# Designing an antibody against a VRR-NUC domain

The binder, an antibody Fv, covers a largely helical surface of a bacterial VRR-NUC domain-containing protein, where aromatic and small nonpolar side chains lie among charged ones. Nothing here has been made or assayed; all structures and outcomes are computed.

Target sequence: MKESEIQAQIRDYLRWTGWFVVKIHQSLGSYRGIADLYALRDGQHVWIEVKRPDGRQSEYQKRFQRDIEKHGGTYILARSVADVEHLAGEKQLQLDRR

Starting binder: VH: QVQLVQSGAEVKKPGSSVKVSCKASGGTFRNYAISWVRQAPGQGLEWMGGIIPSFGATNYAQKFQGRVTITADESTSTAYMELSSLRSEDTAVYYCARGDQPYKEDFAIWGQGTMVTVSS VL: DIQMTQSPSTLSASVGDRVTITCRASRDIDDYLAWYQQKPGKAPKLLIYLANSLQSGVPSRFSGSGSGTEFTLTISSLQPDDFATYYCQQTYNGPPLTFGGGTKVEIK

Computed backbone of the complex, before any changes:
């Protein structure tokens, strides 16, 4: 499965579960190694790097991850929707009760 | 080739509840967004809500919040829609629908529809 | 919620005509729009997804265009099988998923 197809599935899942998801389009002047997706829900912020099962982070991507985590941010390296399923969590239980 | 097969037509009295089933066959179930869409006689399509079975992730249209409950049973590959406090305005054909790819919200696959008639 | 407005509500046409149906969104929805065909007594059938992508098995005389707030479905040469009701649906930013009010294409 192509990396872009995995990314679309992750985006669709997160949006279904209430996340605002932005695709990061890298251009001249972008932070090197910036993640593919940014997700926001109820003040929670998540950076998501998408890879095929056999794909590896670049050195720039590893640096970005370390910088995000050093500053208390959340970074997920995702190879499938399974790696982000937990993000539906407590918010979804509240929606089911309502 | 995936098929969605719904339970049969129902006649209900006002104030009662109805539970419609939607059984998937011929493919995977747990990671597809399954939606319920209704259509009153001579009227348009109305999205009611849906579920992704793998995490029990549900969403409901605001109009039906509090009256509709959508569930799924992975062991039988069956989704359910229960509508309570029925009124005559709830007389409609109820469809289940899903995408042809995981988590897609474009409805490539539809059940045959279930007529629910609410009358006194 | 995002409101979807279709026009016209009813359209009379002859076999061979070029038919255009419009759908307008109450806000910018990028290209997150689908088109469906429905015949009496049958479930809807997906024609177009992501504004202009043709669903597998749908005849090439169907096409979609638009982005943002204004979208069209075009049937290049109307066939007898195309007399039906057509609905648009937005899928922008996940649920709720709302439909347009429909456009009925009738024989002239």
């Amino acid at each position: 499965m192509k990396e872009s197809e995995i990314q679309a599935q992750i985006r669709d899942y997160l949006r279904w579960t209430g996340w605002f998801v932005v695709k990061i389009h890298q251009s001249l002047g972008s932070y090197r190694g910036i993640a593919d997706l940014y997700a926001l829900r109820d003040g929670q912020h998540v950076w998501i790097e998408v890879k095929r099962p056999d794909g590896r982070q670049s050195e720039y991507q590893k640096r970005f991850q370390r910088d995000i985590e050093k500053h208390g941010g959340t970074y997920i390296l995702a190879r499938s929707v399974a790696d982000v399923e937990h993000l539906a969590g407590e918010k979804q239980l509240q929606l089911d009760r309502r | 080739q995936v098929q969605l097969v719904q339970s049969g037509a129902e006649v209900k009295k006002p104030g009662s509840s109805v539970k419609v089933s939607c059984k998937a066959s011929g493919g995977t179930f747990r990671n597809y967004a399954i939606s319920w869409v209704r259509q009153a006689p001579g009227q348009g399509l109305e999205w009611m809500g849906g579920i992704i079975p793998s995490f029990g992730a549900t969403n409901y249209a605001q109009k039906f919040q509090g009256r509709v409950t959508i569930t799924a049973d992975e062991s039988t590959s069956t989704a359910y829609m229960e509508l309570s406090s029925l009124r005559s305005e709830d007389t409609a054909v109820y469809y289940c629908a899903r995408g042809d790819q995981p988590y897609k919200e474009d409805f490539a696959i539809w059940g045959q529809g279930t007529m629910v008639t609410v009358s006194s | 919620d995002i409101q979807m407005t279709q026009s016209p509500s009813t359209l009379s046409a002859s076999v061979g005509d070029r038919v255009t149906i419009t759908c307008r969104a109450s806000r910018d929805i990028d290209d997150y729009l689908a088109w469906y065909q429905q015949k009496p007594g049958k479930a809807p059938k997906l024609l177009i997804y992501l504004a202009n992508s043709l669903q597998s098995g749908v005849p090439s005389r169907f096409s979609g265009s638009g982005s943002g707030t204004e979208f069209t479905l075009t049937i290049s040469s109307l066939q007898p099988d195309d007399f039906a009701t057509y609905y648009c649906q937005q899928t922008y930013n996940g649920p709720p998923l709302t439909f347009g009010g429909g456009t009925k294409v009738e024989i002239k």

Binder residues are labelled HC (heavy chain) or LC (light chain), and unlabelled residues belong to the target. Numbering is sequential along each chain. Each candidate is built on, and compared with, the best design so far.

## Candidate 1

HC p.Ser54Ile/p.Asn59Ser, both in CDR-H2, is predicted to be harmless. HC Ile54 only grazes Leu95, while the shorter HC Ser59 loses a hydrogen bond to the Trp16 backbone. The binder shifts and HC Phe55 settles against Thr17 and Leu95, perhaps compensating. The starting design stays.

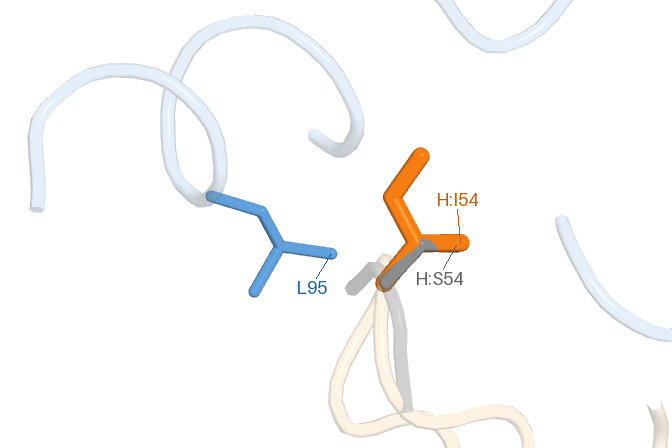
HC p.Ser54Ile near Leu95, with the old side chain gray, the new one orange and the target blue. Here and below, any dashes link polar atoms that lie close in one sampled model; a bond that most other predictions lack is treated as absent in the text.

## Candidate 2

HC p.Ser35Asn/p.Tyr103Asp is expected to reduce affinity sharply and is dropped. No reliable binding mode emerges. HC Ser35 hardly reaches Trp16, but HC Tyr103, in CDR-H3, lies against Gln9, Asp12, Tyr13 and Val81. Replacing that ring with a small carboxylate plausibly removes packing and repels Asp12.

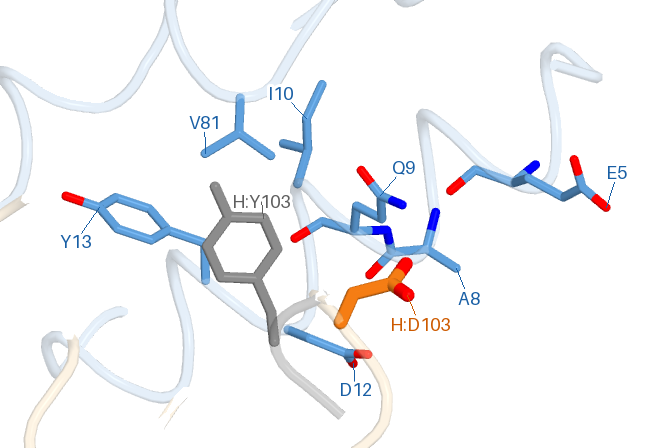
HC p.Tyr103Asp overlaid on the earlier pose, near Gln9, Asp12, Tyr13 and Val81.

## Candidate 3

HC p.Gly50Met/p.Tyr103Phe is predicted to be very harmful, so it is discarded. Its placement on the target is also uncertain. HC Phe103 keeps the ring but lacks the hydroxyl, and HC Met50 adds bulk where glycine just touches Trp16. Either could be responsible.

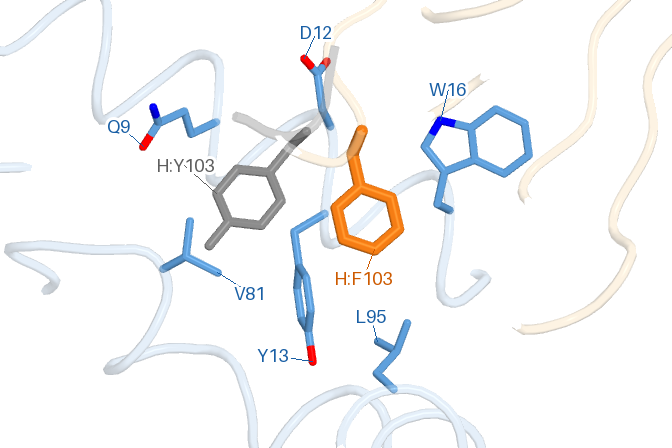
HC p.Tyr103Phe with Gln9, Asp12, Tyr13 and Val81.

## Candidate 4

HC p.Phe55Asn/p.Glu105Leu is expected to enhance affinity greatly and becomes the best design so far. In CDR-H3, HC Glu105 rests on Trp16, whereas leucine packs against both Trp16 and Asp12. Removing a negative charge beside Asp12 while offering the indole a nonpolar partner is a plausible benefit.

HC Asn55 gives up the phenyl ring's packing on Ala88 for glancing contacts. The binder shifts, bringing HC Trp47 onto Trp16 and adding hydrogen bonds from HC Tyr103 to Glu85 and from the HC Pro102 backbone to Gln9. Neither substitution can be credited alone.

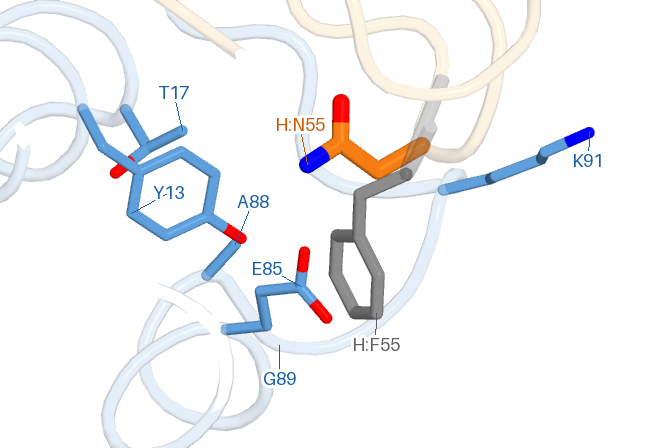
HC p.Phe55Asn with Tyr13, Thr17, Ala88 and Lys91.

## Candidate 5

A large loss of affinity is predicted for HC p.Gly56Tyr/HC p.Leu105Ala/LC p.Gly94Asn, which is set aside. HC Tyr56 reaches Leu95, and LC Asn94, in CDR-L3, gains packing and a backbone hydrogen bond with Trp16. However, HC Ala105 loses leucine's contacts with Asp12 and Trp16, and the shifted binder loses a salt bridge between LC Asp30 and Lys23. These losses seem to outweigh the gains.

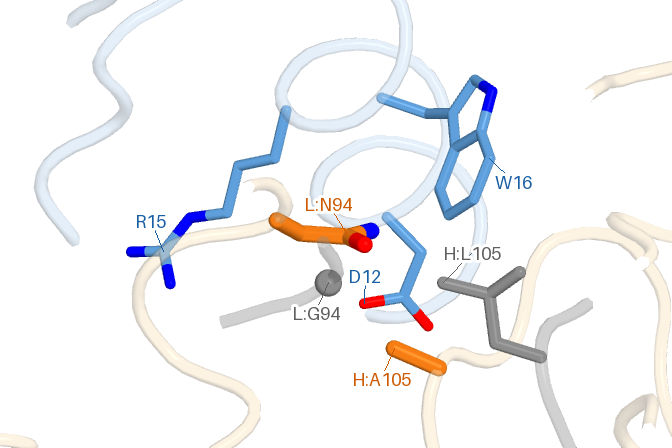
LC p.Gly94Asn and HC p.Leu105Ala with Asp12, Arg15 and Trp16.

## Candidate 6

HC p.Asn31Arg/LC p.Gly94Thr is predicted to be helpful and is carried forward. In CDR-H1, HC Asn31 scarcely reaches Glu85, while the longer, positive arginine forms a salt bridge with it. LC Thr94 packs on Trp16, which glycine only brushes, although LC Pro95 loses its contact there. Both substitutions may contribute.

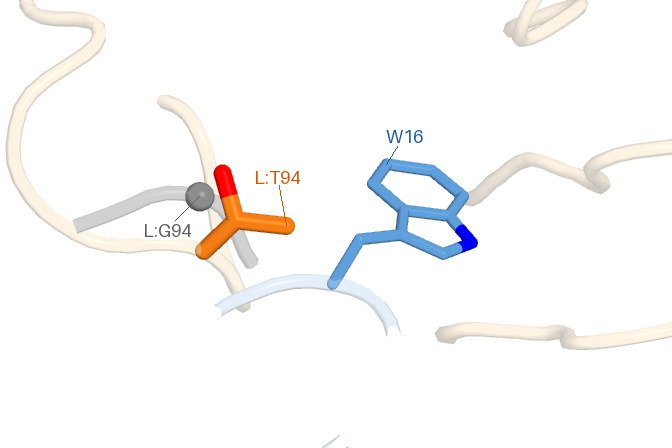
LC p.Gly94Thr beside Trp16.

## Candidate 7

HC p.Asn55Leu/p.Ala57Ser is expected to leave affinity about the same and is not adopted. HC Leu55 turns light contacts into packing on Tyr13 and Ala88. HC Ser57 keeps the backbone hydrogen bond to Trp16 and adds another bond to it. HC Ile52 loses Tyr13, so some packing may simply change hands.

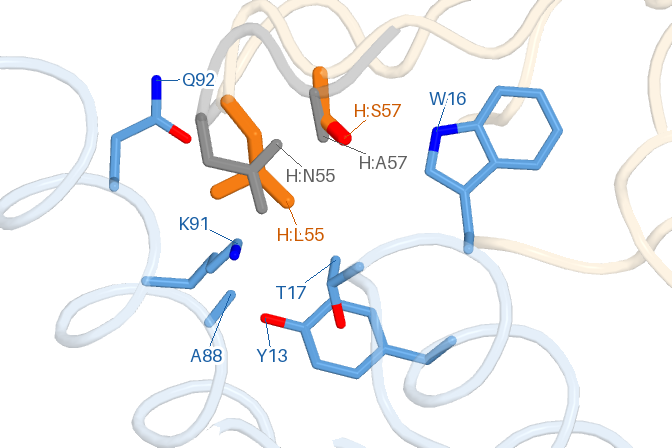
HC p.Asn55Leu/p.Ala57Ser with Tyr13, Trp16, Thr17 and Ala88.

## Candidate 8

HC p.Ala57Trp/HC p.Tyr103Trp/LC p.Thr94Phe is predicted to be harmful and is rejected. HC Trp57 spreads over Thr17, Gly18, Lys91 and Gln94, and LC Phe94 extends its position's reach to Asp12 and Arg15. HC Trp103 retains the packing but loses the hydrogen bond to Glu85, and the HC Pro102 bond to Gln9 also goes. Extra aromatic surface apparently does not make up for these polar contacts.

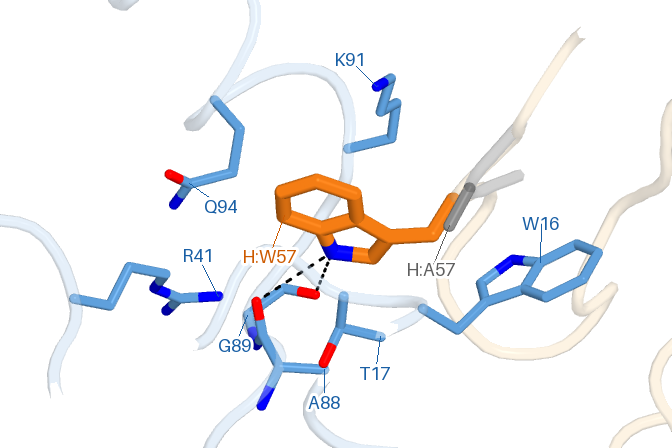
HC p.Ala57Trp with Trp16, Thr17, Lys91 and Gln94.

## Candidate 9

HC p.Arg31Asn/p.Leu105Phe is expected to reduce affinity and goes no further. Restoring HC Asn31 removes the Glu85 salt bridge, a likely cost. HC Phe105 touches Asp12 and Trp16 as leucine does, but LC Thr94 trades its Trp16 packing for a backbone hydrogen bond, hinting that the ring disturbs its neighbours.

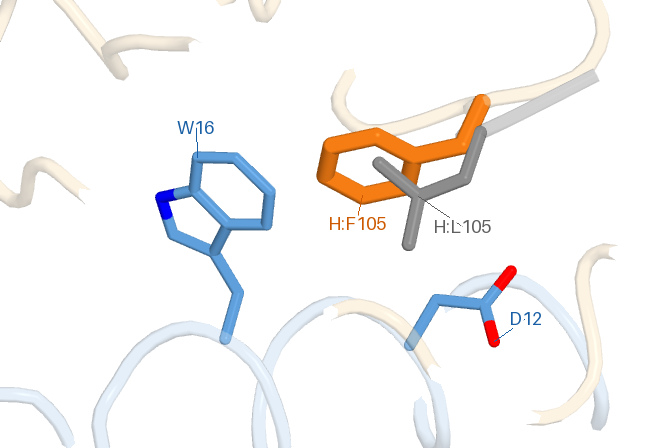
HC p.Leu105Phe with Asp12 and Trp16.

## Candidate 10

For HC p.Ile51Met/p.Leu105Tyr, the prediction is a steep fall in affinity, and the best design so far stands. HC position 51 only skims Trp16 with either residue. HC Tyr105 keeps leucine's partners, and LC Thr94 rearranges as before. A ring may fit poorly here, but the contacts do not explain so large a loss.

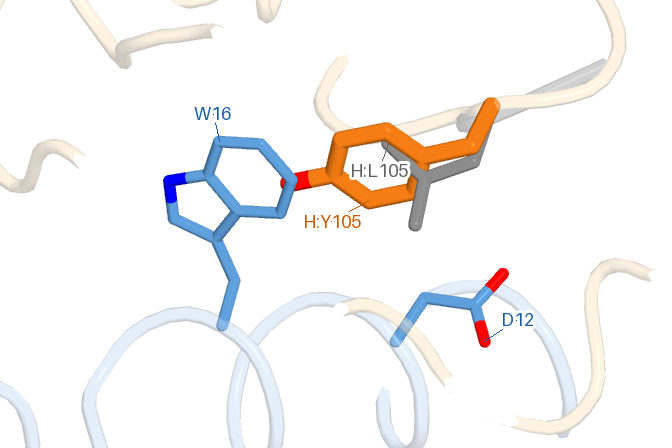
HC p.Leu105Tyr with Asp12 and Trp16.

## Candidate 11

HC p.Gly56Thr/LC p.Tyr92Lys is predicted to be harmful and is not kept. HC position 56 makes no lasting contact either way. In CDR-L3, LC Tyr92 packs on Arg11 and bonds through its backbone to Arg11 and Arg15; lysine keeps only the Arg15 bond. A positive charge probably suits these arginines poorly. The Lys23 salt bridge also disappears.

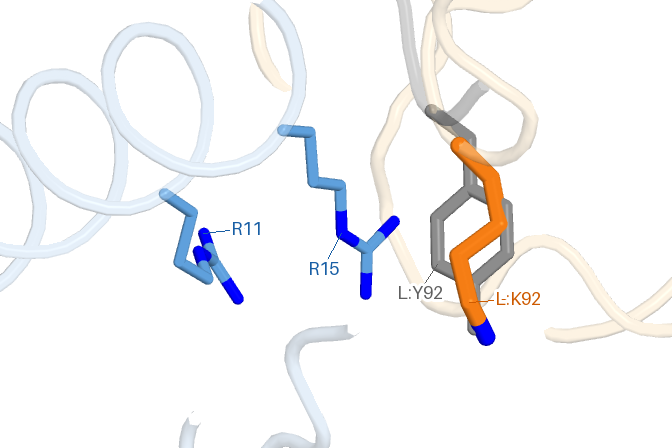
LC p.Tyr92Lys with Arg11 and Arg15.

## Candidate 12

HC p.Ile51Val/p.Ala57Asn/p.Tyr103Phe is expected to reduce affinity severely and is abandoned. HC Val51 remains marginal to the interface, and HC Asn57 adds packing on Thr17. HC Phe103 still covers Tyr13, Val81 and Glu85 but cannot hydrogen-bond to the glutamate, and the Gln9 bond is lost too. This suggests that the hydroxyl matters, without isolating it.

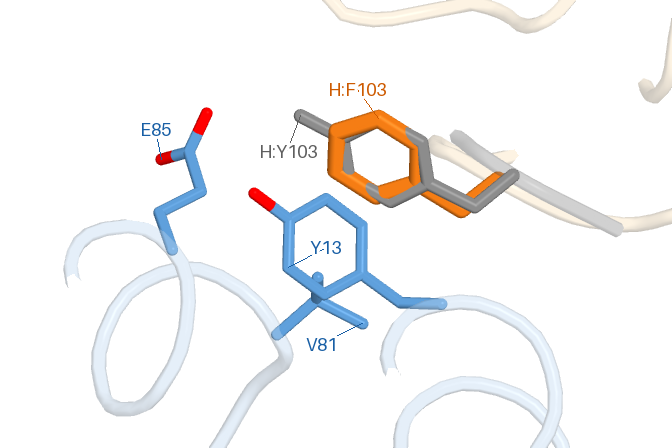
HC p.Tyr103Phe with Tyr13, Val81 and Glu85.

## Candidate 13

Weaker binding is predicted for HC p.Asn55Ser/LC p.Tyr32Leu/LC p.Asn93Lys, which is left behind. HC Ser55 merely brushes Gln92. In CDR-L1, LC Leu32 retains Arg11 but loses tyrosine's packing on Ala8. LC Lys93 forfeits asparagine's hydrogen bond to Arg15, possibly through charge repulsion. New salt bridges from LC Asp30 and LC Asp31 to Arg11, replacing the one to Lys23, seem insufficient.

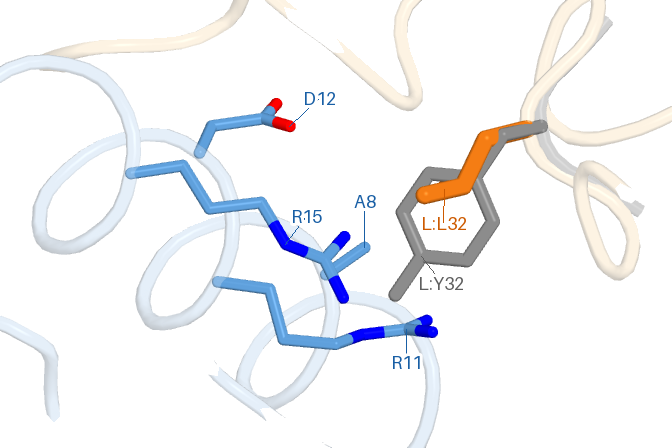
LC p.Tyr32Leu with Ala8, Arg11 and Arg15.

## Candidate 14

HC p.Asn55Ile/LC p.Asp30Leu is predicted to be harmless, and the best design so far is unchanged. HC Ile55 touches the target as lightly as asparagine does. LC Leu30 replaces the Lys23 salt bridge with packing on the same lysine, suggesting that this charge pair is replaceable.

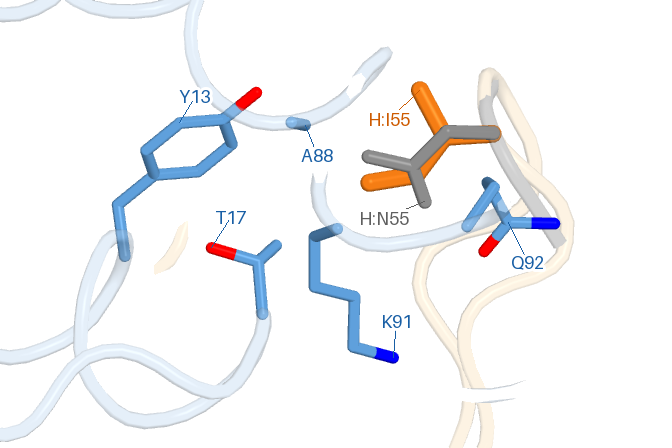
HC p.Asn55Ile with Tyr13, Thr17, Ala88 and Gln92.

## Candidate 15

HC p.Ala57Ile/LC p.Asp31Asn/LC p.Thr94Leu is expected to enhance affinity and becomes the best design so far. HC Ile57 preserves the backbone bond to Trp16 and adds packing on Trp16 and Thr17. LC Leu94 covers Arg15 as well as Trp16, and HC Ala33 returns to the indole. LC position 31 has no stable contact before or after. Fuller nonpolar enclosure of Trp16 may explain the gain, despite HC Asp106 approaching the like-charged Asp12.

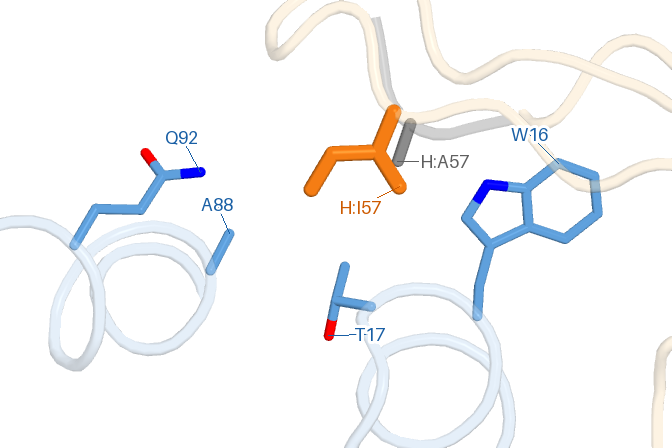
HC p.Ala57Ile with Trp16 and Thr17.

## Candidate 16

HC p.Gly50Trp/HC p.Asn59Tyr/LC p.Leu94Lys is predicted to be very harmful and is dropped. No dependable complex is obtained. All three original residues border Trp16, and HC Asn59 bonds to its backbone. Two new rings could crowd the site, while LC Lys94 would bring positive charge near Arg15.

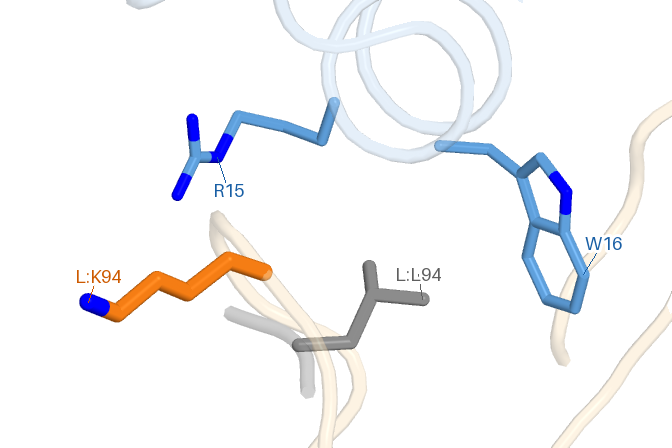
LC p.Leu94Lys overlaid on the earlier pose, near Arg15 and Trp16.

## Candidate 17

HC p.Arg31Lys/LC p.Tyr32Asn/LC p.Tyr92His is expected to reduce affinity and is not retained. HC Lys31 preserves the Glu85 salt bridge. LC Asn32 and LC His92 hydrogen-bond to Arg15, but the tyrosines' packing on Ala8 and Arg11 vanishes, as does LC packing on Glu5. Losing that broad contact is the likelier cause.

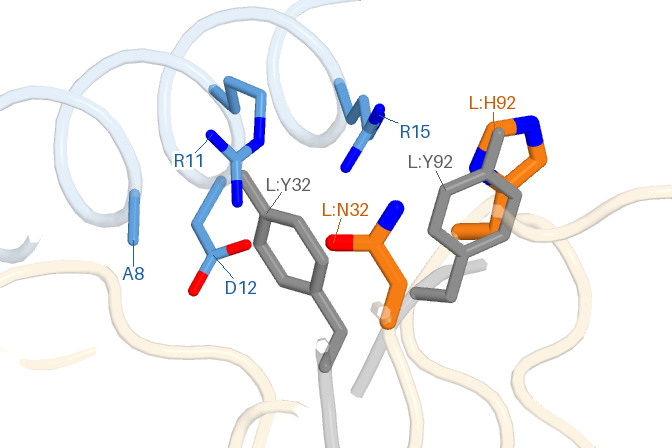
LC p.Tyr32Asn/p.Tyr92His with Ala8, Arg11 and Arg15.

## Candidate 18

A major drop in affinity is predicted for HC p.Ile51Tyr/HC p.Ile57Met/LC p.Asn93Leu, so it is rejected. HC Tyr51, like isoleucine, only skims Trp16. HC Met57 keeps Thr17 but loses both its packing and its backbone bond with Trp16, and LC Leu93 cannot maintain the side-chain bond to Arg15. The hold on these adjacent target residues appears to loosen.

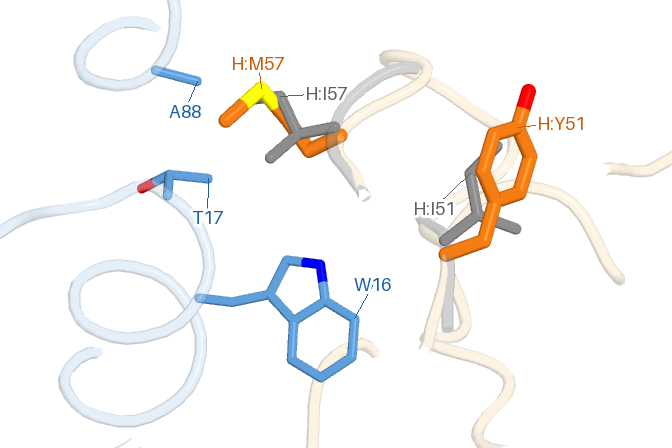
HC p.Ile57Met/p.Ile51Tyr with Trp16, Thr17 and Ala88.

## What the target asks of a binder

Candidate 15 is the best overall, with a confidently modelled interface and far better predicted binding than the start. It carries HC p.Asn31Arg/p.Phe55Asn/p.Ala57Ile/p.Glu105Leu and LC p.Asp31Asn/p.Gly94Leu.

Final binder: VH: QVQLVQSGAEVKKPGSSVKVSCKASGGTFRRYAISWVRQAPGQGLEWMGGIIPSNGITNYAQKFQGRVTITADESTSTAYMELSSLRSEDTAVYYCARGDQPYKLDFAIWGQGTMVTVSS VL: DIQMTQSPSTLSASVGDRVTITCRASRDIDNYLAWYQQKPGKAPKLLIYLANSLQSGVPSRFSGSGSGTEFTLTISSLQPDDFATYYCQQTYNLPPLTFGGGTKVEIK

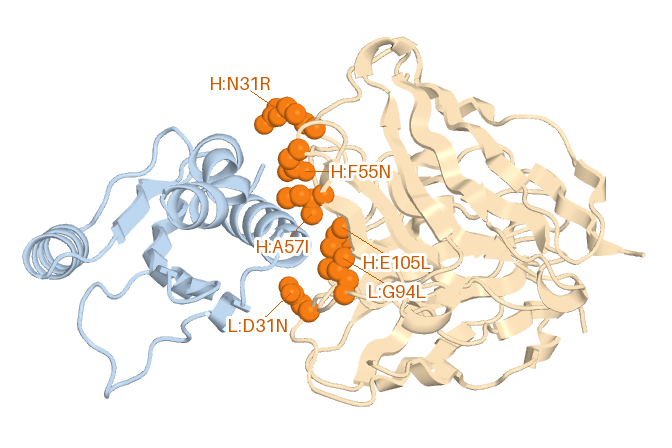
The final complex, with the target pale blue, the binder pale orange and substituted side chains as orange spheres.

Every candidate combines substitutions, so single-position preferences are inferences. The predictions favor enclosing Trp16 with medium-sized aliphatic side chains at HC 57, HC 105 and LC 94, while keeping its hydrogen bonds from HC Asn59 and the HC 57 backbone. They favor tyrosine at HC 103, covering Tyr13 and Val81 and bonding to Glu85, and a positive partner for Glu85 at HC 31. Around Ala8, Arg11 and Arg15, they favor tyrosines at LC 32 and LC 92 and asparagine at LC 93. HC 55 and LC 30 appear more tolerant.

The predictions argue against acidic side chains at HC 103 or HC 105 near Asp12, lysines in CDR-L3 facing the arginines, alanine or rings at HC 105, bulk at HC 50, and replacing HC Ile51.